Side-chain changes in a nanobody against an anti-sigma factor antagonist

The target is an anti-sigma factor antagonist from Chlorobiaceae, possibly a single domain of it: MIISENTFNNITVIALQGTLDARNAPQLKQFNSAGAAANSIVINLSEVDFLDSSGLGAIVSITRLKRSQGGDVILACMNDKVRNVFEITHVYKLFDIYDDVEAATLNAEKKQTSL

The starting binder is a 124-residue nanobody: QVQLVESGGSLVQPGGSLRLSCAASGRTSDTKVMGWFRQAPGKEREFVAAINLYNDRTNYADSAKGRFTLSRDNTKNTVYLQMNSLKPDDTAVYYCAAAGRWYGFTSAENYDYWGQGTQVTVSS

The site combines target helix residues, including R83, F86, E87, Y92 and K93, with loop residues M78 and F95 through D99. The nanobody meets it with its binding loops: CDR1 (K32), CDR2 (positions 54 to 59) and CDR3 (102 to 105). Numbering runs sequentially along each chain and follows no antibody scheme.

All structures here are predictions, and every binding outcome is computed from them rather than measured. Each step makes substitutions in the template, the best binder so far, which changes only when a variant outranks it.

1. N59→S shortens a binder residue that lies against target Y98 and hydrogen-bonds to it, while Y103→R replaces a ring resting on target R83. Is this variant worth pursuing for binding? No, it is predicted to bind worse. It has no reliable pose to inspect, but an arginine beside target R83 could bring charge repulsion, and serine may fall short of target Y98.

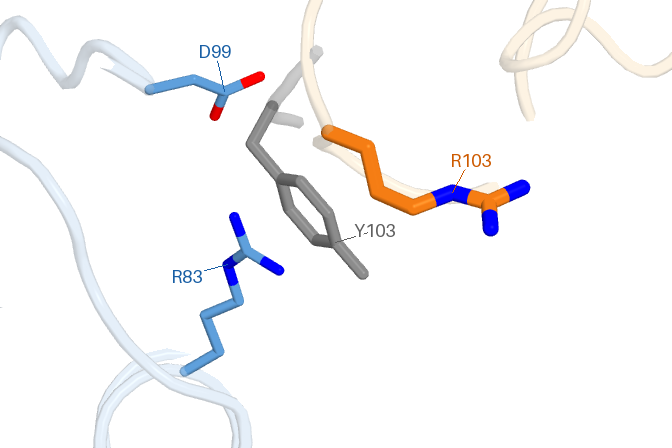
Y103→R is shown with the old side chain in gray, the new one in orange, and target R83 and D99 in blue. Throughout, dashed lines are the polar contacts of just the one model drawn; a bond that most other predictions lack is treated as absent in the text.

2. Binder G104 hydrogen-bonds through its backbone to target D99, and binder F105 leans on target Y98. Do G104→P and F105→W leave binding intact? No, they impair predicted binding. The new contacts are uncertain. Proline restricts the backbone and lacks an amide hydrogen, so it may break the bond to target D99, though the bulkier tryptophan could also contribute.

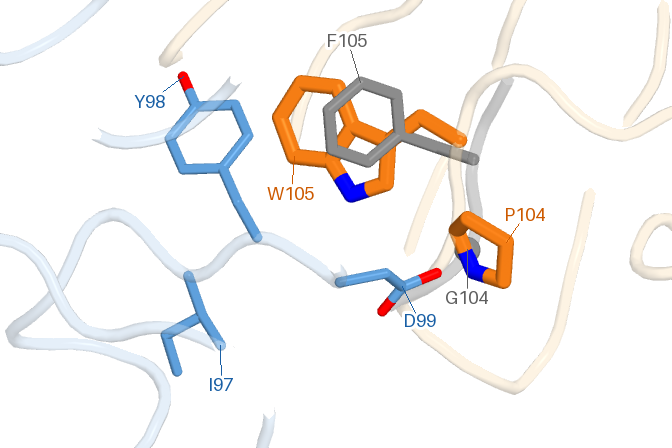
G104→P and F105→W appear with target I97, Y98 and D99.

3. Binder R57 forms a salt bridge with target D96 near the positive target residues R67 and K111, and binder Y103 touches target R83. What is the likely effect of R57→K with Y103→R? Likely a loss in predicted binding. No dependable pose emerges. Lysine preserves the charge at 57, so suspicion falls on the arginine shared with step 1, although neither step isolates it.

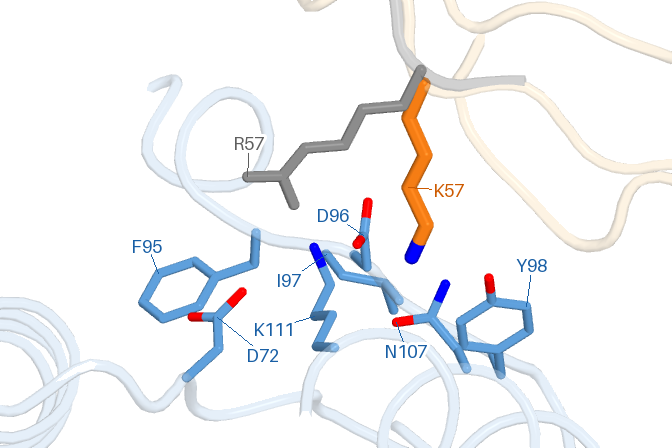
R57→K is drawn with target D96, Y98 and K111.

4. N59→Y enlarges the binder's hydrogen-bond partner for target Y98, and Y103→E puts an acid in place of the ring against target R83. Is the pair beneficial, detrimental or neutral? Detrimental, by prediction. The binder cannot be placed with confidence. Glutamate might have paired with target R83, so either a ring matters more there than opposite charge, or tyrosine fits poorly at binder position 59.

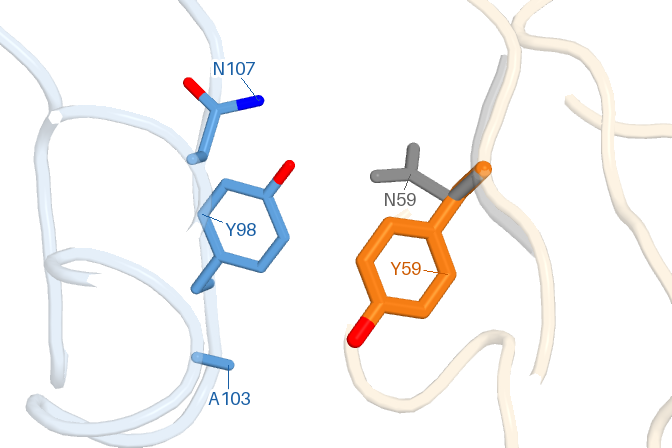
N59→Y is shown with target Y98, A103 and N107.

5. Binder N55 hydrogen-bonds to the backbone of target K93, and binder Y103 rests on target R83. Rank N55→R with Y103→W against the template: which binds more strongly? The variant appears stronger in the model and becomes the template. Binder R55 forms a salt bridge with target D96, hydrogen-bonds to the target backbone at K93, L94 and F95, and lies along L94 and F95. These gains plausibly outweigh its closeness to target R67 and K111, while binder W103 offers target R83 a broader ring. The pose shifts, moving binder R57 away from target R67, and target Y98 loses its hydrogen bond with binder N59 and its packing with binder F105.

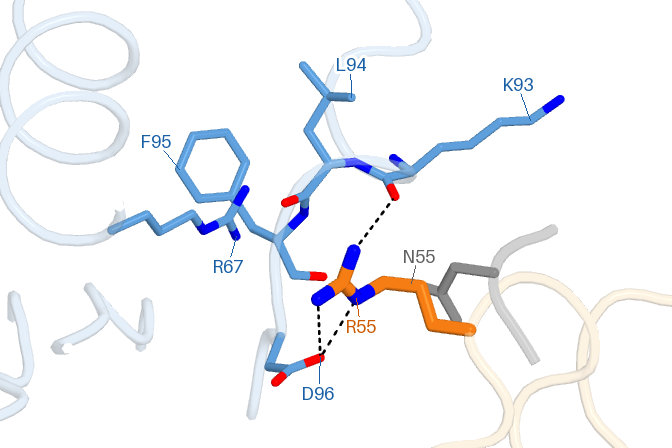
N55→R appears with target R67, K93, L94, F95 and D96.

6. R55→N removes the new bridge to target D96, and G100→E adds charge where the binder makes no steady contact. W102→F shrinks a ring that sits among target M78, R83, F86, E87, Y92 and I97 and hydrogen-bonds to E87. Would these substitutions help or hurt the interaction? They are predicted to hurt it badly. Without a trustworthy pose, losing the arginine's reach is a reasonable explanation, but the three effects cannot be separated.

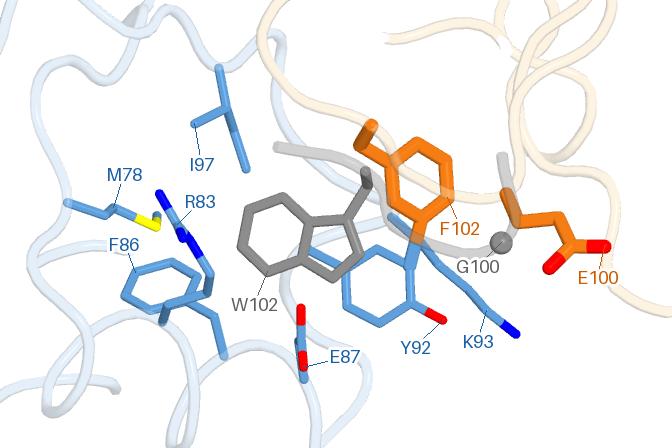
W102→F and G100→E are drawn with target M78, F86, E87 and Y92.

7. Binder R57 still pairs with target D96 close to target K111, and the backbone of binder G104 bonds to target D99. Is a variant with R57→N and G104→S worth pursuing? Yes, it is predicted to bind far better, and it becomes the template. Binder N57 fits against target D96 and Y98 and hydrogen-bonds to the latter, as does the backbone of binder T58. Binder S104 keeps the backbone bond. Binder R55 gains a salt bridge to target D72 while giving up its bonds to the target backbone at L94 and F95. A neutral residue at 57 probably relieves the crowding of positive charges, though serine's share is unknown.

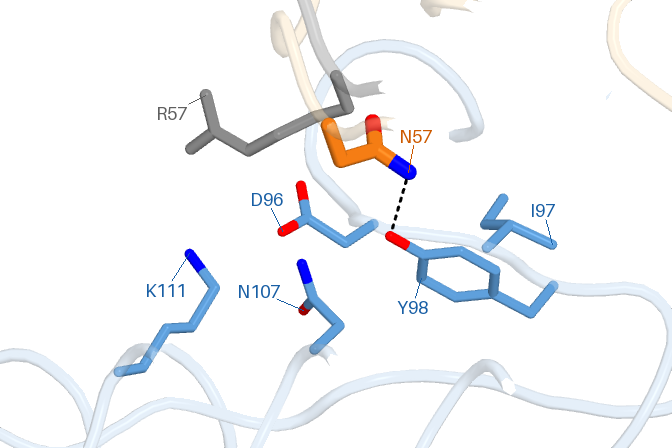
R57→N is shown with target D96, Y98 and K111.

8. Binder R55 now bridges target D72 and D96, while binder W102 fills the pocket around target M78, F86 and I97. Do R55→N and W102→Y leave binding intact? No, they severely impair predicted binding. The pose is unresolved, but asparagine cannot form the salt bridges, and tyrosine's hydroxyl may be awkward in a largely hydrophobic pocket.

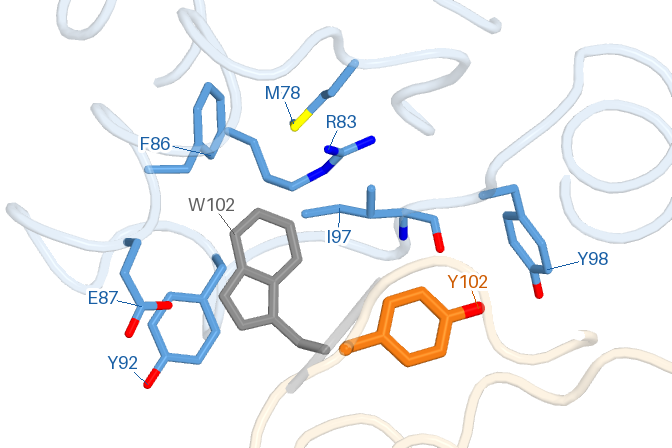
W102→Y appears with target M78, F86, E87, Y92 and I97.

9. W102→F changes the pocket ring that hydrogen-bonds to target E87, W103→Y changes the ring on target R83, and S104→G trims the residue whose backbone bonds to target D99. What is the likely effect? Likely a gain in predicted binding, and all three carry forward. Binder F102 keeps the pocket contacts without the hydrogen bond, positions 103 and 104 keep their partners, and binder K32 gains a salt bridge to target E87. Phenylalanine may leave that acid freer to pair with the lysine. Its success here suggests that the loss in step 6 owes more to the other substitutions.

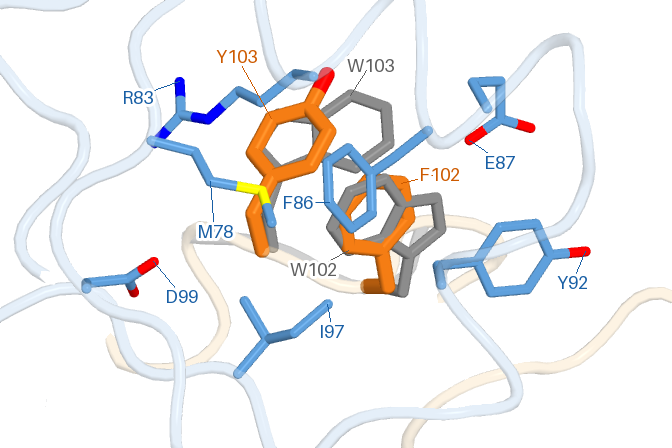
W102→F and W103→Y are drawn with target M78, R83, F86, E87 and Y92.

10. R55→H replaces the binder's partner for target D72 and D96, and N57→H replaces the amide bonded to target Y98. Which label fits: beneficial, detrimental or neutral? Strongly detrimental, in the prediction. No new contacts can be assigned with confidence. Histidine is shorter than arginine and mostly uncharged, so it probably cannot hold the acids from 55, and its ring may not reproduce the amide's geometry at 57.

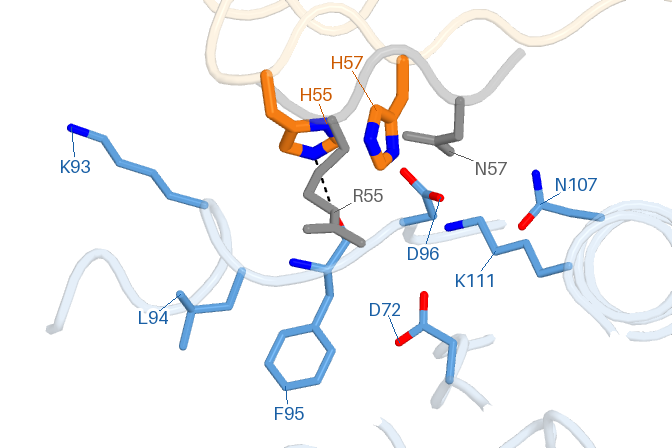
R55→H and N57→H are shown with target D72, F95, D96 and K111.

11. The backbone of binder T58 bonds to target Y98, and binder F102 contacts target M78, R83, F86, E87, Y92 and I97. Which binds more strongly, the template or a variant with T58→V and F102→I? The template, by a wide predicted margin. Binder I102 retains only target M78, Y92 and I97, and binder V58 merely grazes target Y98. Binder K32 loses its salt bridge, and binder N57 trades its bond to target Y98 for one to the backbone of target I97. Binder Y103 newly touches target M78 and bonds to target D80, without making up the difference. A branched side chain seems to fill the pocket less well than a flat ring, though the valine may also cost something.

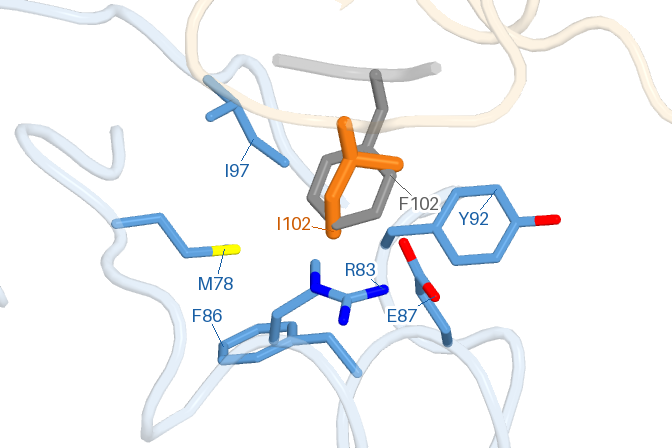
F102→I appears with target M78, R83, F86, E87, Y92 and I97.

12. Binder Y103 lies against target R83, while binder T106 only brushes target D99. Would Y103→A with T106→A help or hurt? The pair is expected to hurt greatly. The model settles on no clear pose. Since the threonine makes so little contact, removing the ring from target R83 is the likelier cause.

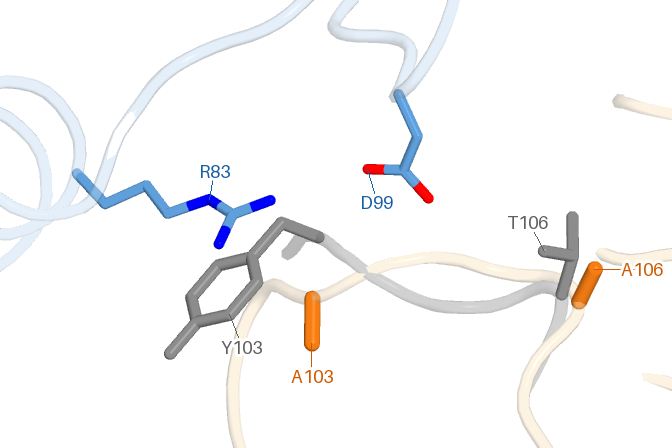
Y103→A and T106→A are drawn with target R83 and D99.

13. R55→N removes the bridges to target D72 and D96, while G104→R and F105→W enlarge residues whose backbones bond to target D99. Is this variant worth pursuing? No, its predicted binding is much worse. Its placement is uncertain. Any attraction between the new arginine and target D99 apparently fails to offset the loss at 55 or the added bulk in CDR3.

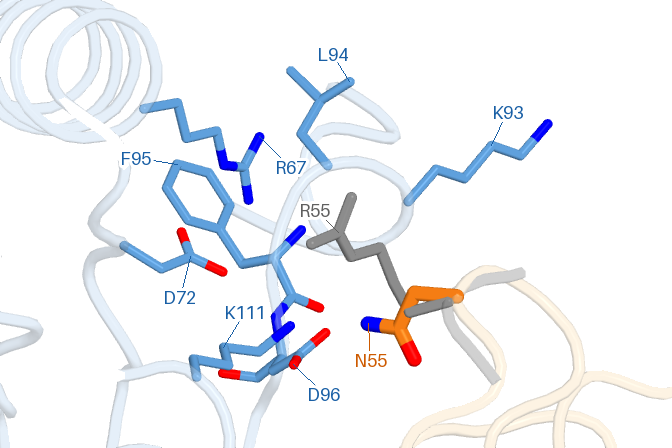
R55→N is shown with target D72, K93, L94, F95 and D96.

14. Binder N57 touches target D96 and bonds to target Y98, and binder Y103 covers target R83. Do N57→H and Y103→Q leave binding intact? No, computed binding falls sharply. There is no reliable structure to explain why. Glutamine lacks a broad aromatic face, and histidine may fit poorly at 57, as it may in step 10.

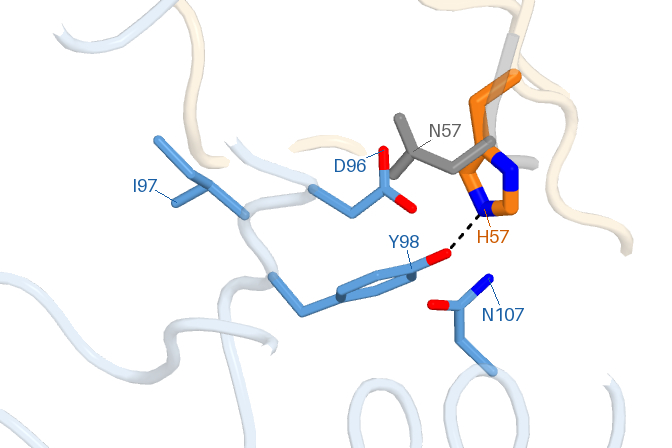
N57→H appears with target D96, I97, Y98 and N107.

15. Binder R55 runs along target K93 to F95 and pairs with target D72 and D96, while binder F102 occupies the pocket beside target F86. What is the likely effect of R55→Y with F102→L? Likely a large loss in predicted binding. The contacts cannot be read confidently, but tyrosine gives up the positive charge, and leucine, like isoleucine earlier, may be a poor stand-in for a ring.

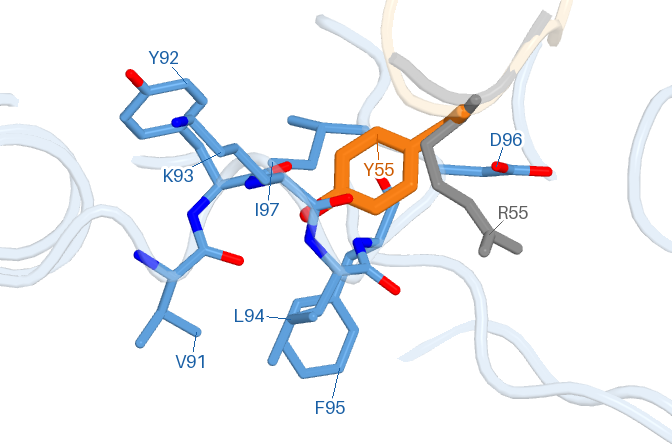
R55→Y is drawn with target K93, L94, F95 and D96.

16. Y103→W enlarges the ring on target R83, and F105→N puts a small polar residue where the binder's backbone bonds to target D99. Is the pair beneficial, detrimental or neutral? Beneficial, by prediction, and it enters the template. Binder W103 stays on target R83, while binder N105 has only glancing contact with target D99. These contacts do not explain the gain. Tryptophan may cover the arginine better, or the loop may benefit from shedding a phenylalanine that no longer rests on target Y98.

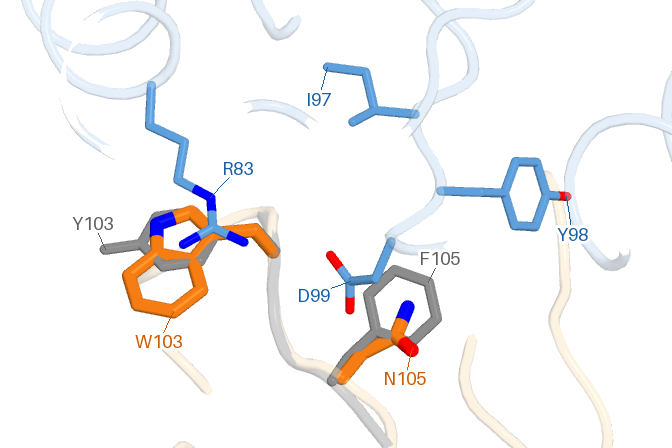
Y103→W and F105→N are shown with target R83, Y98 and D99.

17. Binder Y54 lies against target Y92 and K93, and binder N57 touches target D96 and bonds to target Y98. Rank Y54→N with N57→T against the template: which binds more strongly? The template is predicted to be far stronger. Binder N54 scarcely reaches target K93. Binder T57 hydrogen-bonds to target D96 but leaves target Y98, and binder K32 loses its bridge to target E87. Reduced packing on both target tyrosines probably outweighs the new bond.

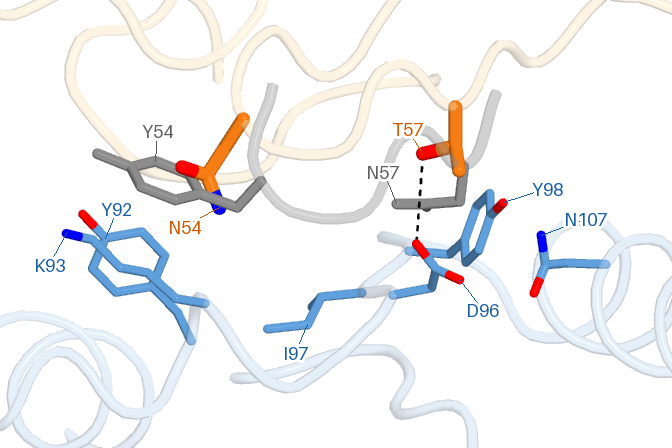
Y54→N and N57→T appear with target Y92, K93, D96 and Y98.

18. R55→N and N57→R swap the arginine that bridges target D72 and D96 with the asparagine bonded to target Y98, restoring the starting residues. Would this help or hurt? It is predicted to hurt a great deal. No convincing pose results. Net charge is unchanged, so placement seems to be what matters: in earlier structures, arginine reaches target D72 from 55 but not from 57.

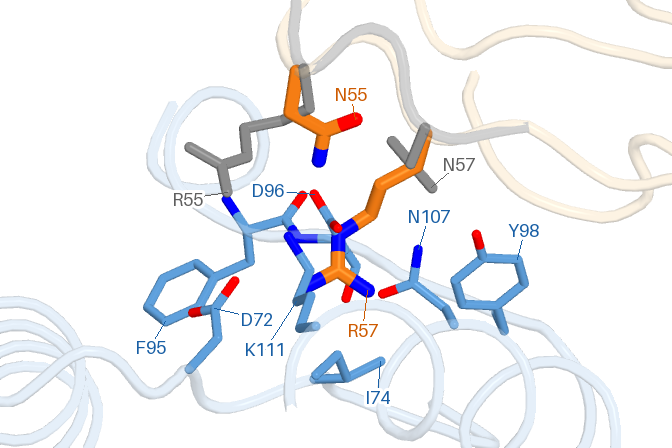
R55→N and N57→R are drawn with target D72, D96, Y98 and K111.

19. R55→Y puts a ring in place of the arginine paired with target D72 and D96, and W103→M puts a flexible chain in place of the ring on target R83. Is this variant worth pursuing? No, it is expected to bind far worse. Its pose is in doubt, and the missing charge and the lost aromatic face at 103 could each contribute.

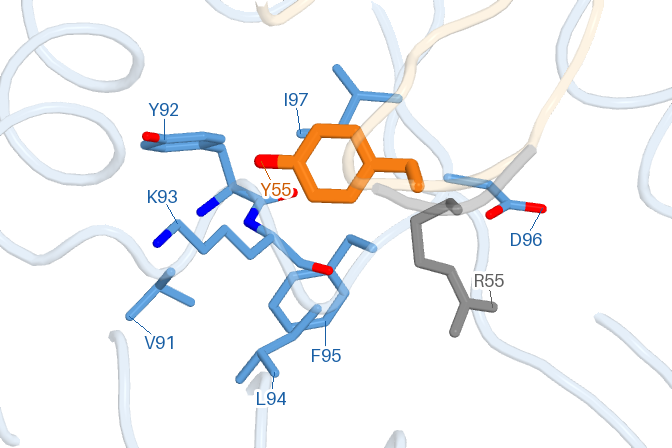
R55→Y is shown with target Y92, K93, L94, F95 and D96.

The best design overall is the template from step 16: QVQLVESGGSLVQPGGSLRLSCAASGRTSDTKVMGWFRQAPGKEREFVAAINLYRDNTNYADSAKGRFTLSRDNTKNTVYLQMNSLKPDDTAVYYCAAAGRFWGNTSAENYDYWGQGTQVTVSS

It carries N55→R, R57→N, W102→F, Y103→W and F105→N. Its predicted binding is far better than that of the starting design, and its interface is modelled with confidence.

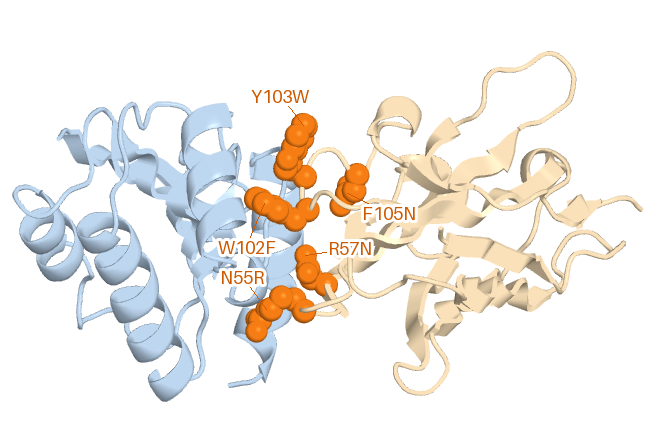
The whole final complex shows the target in pale blue and the binder in pale orange, with side chains that differ from the start as orange spheres.

Because every step combines substitutions, preferences at single positions are inferences. In CDR2, the predictions favor arginine at 55, long enough to lie along target K93 to F95 and pair with target D72 and D96. They favor neutral asparagine at 57, which joins the backbone of binder T58 in bonding to target Y98. Binder Y54 supplies a ring against target Y92 and K93, and binder K32, in CDR1, supplies a positive partner for target E87.

In CDR3, the predictions favor an aromatic ring at 102, phenylalanine in the best design, for the pocket around target M78, F86, Y92 and I97. They favor tryptophan or tyrosine at 103 against target R83, and a small residue at 104, glycine or serine, whose backbone can bond to target D99. Binder position 105 does not appear to need a ring.

The changes to avoid in the binder are those that accompany predicted losses: replacing R55, shrinking Y54, putting a positive residue, histidine or threonine at 57, using non-aromatic side chains at 102 or 103, and combining proline or arginine at 104 with tryptophan at 105.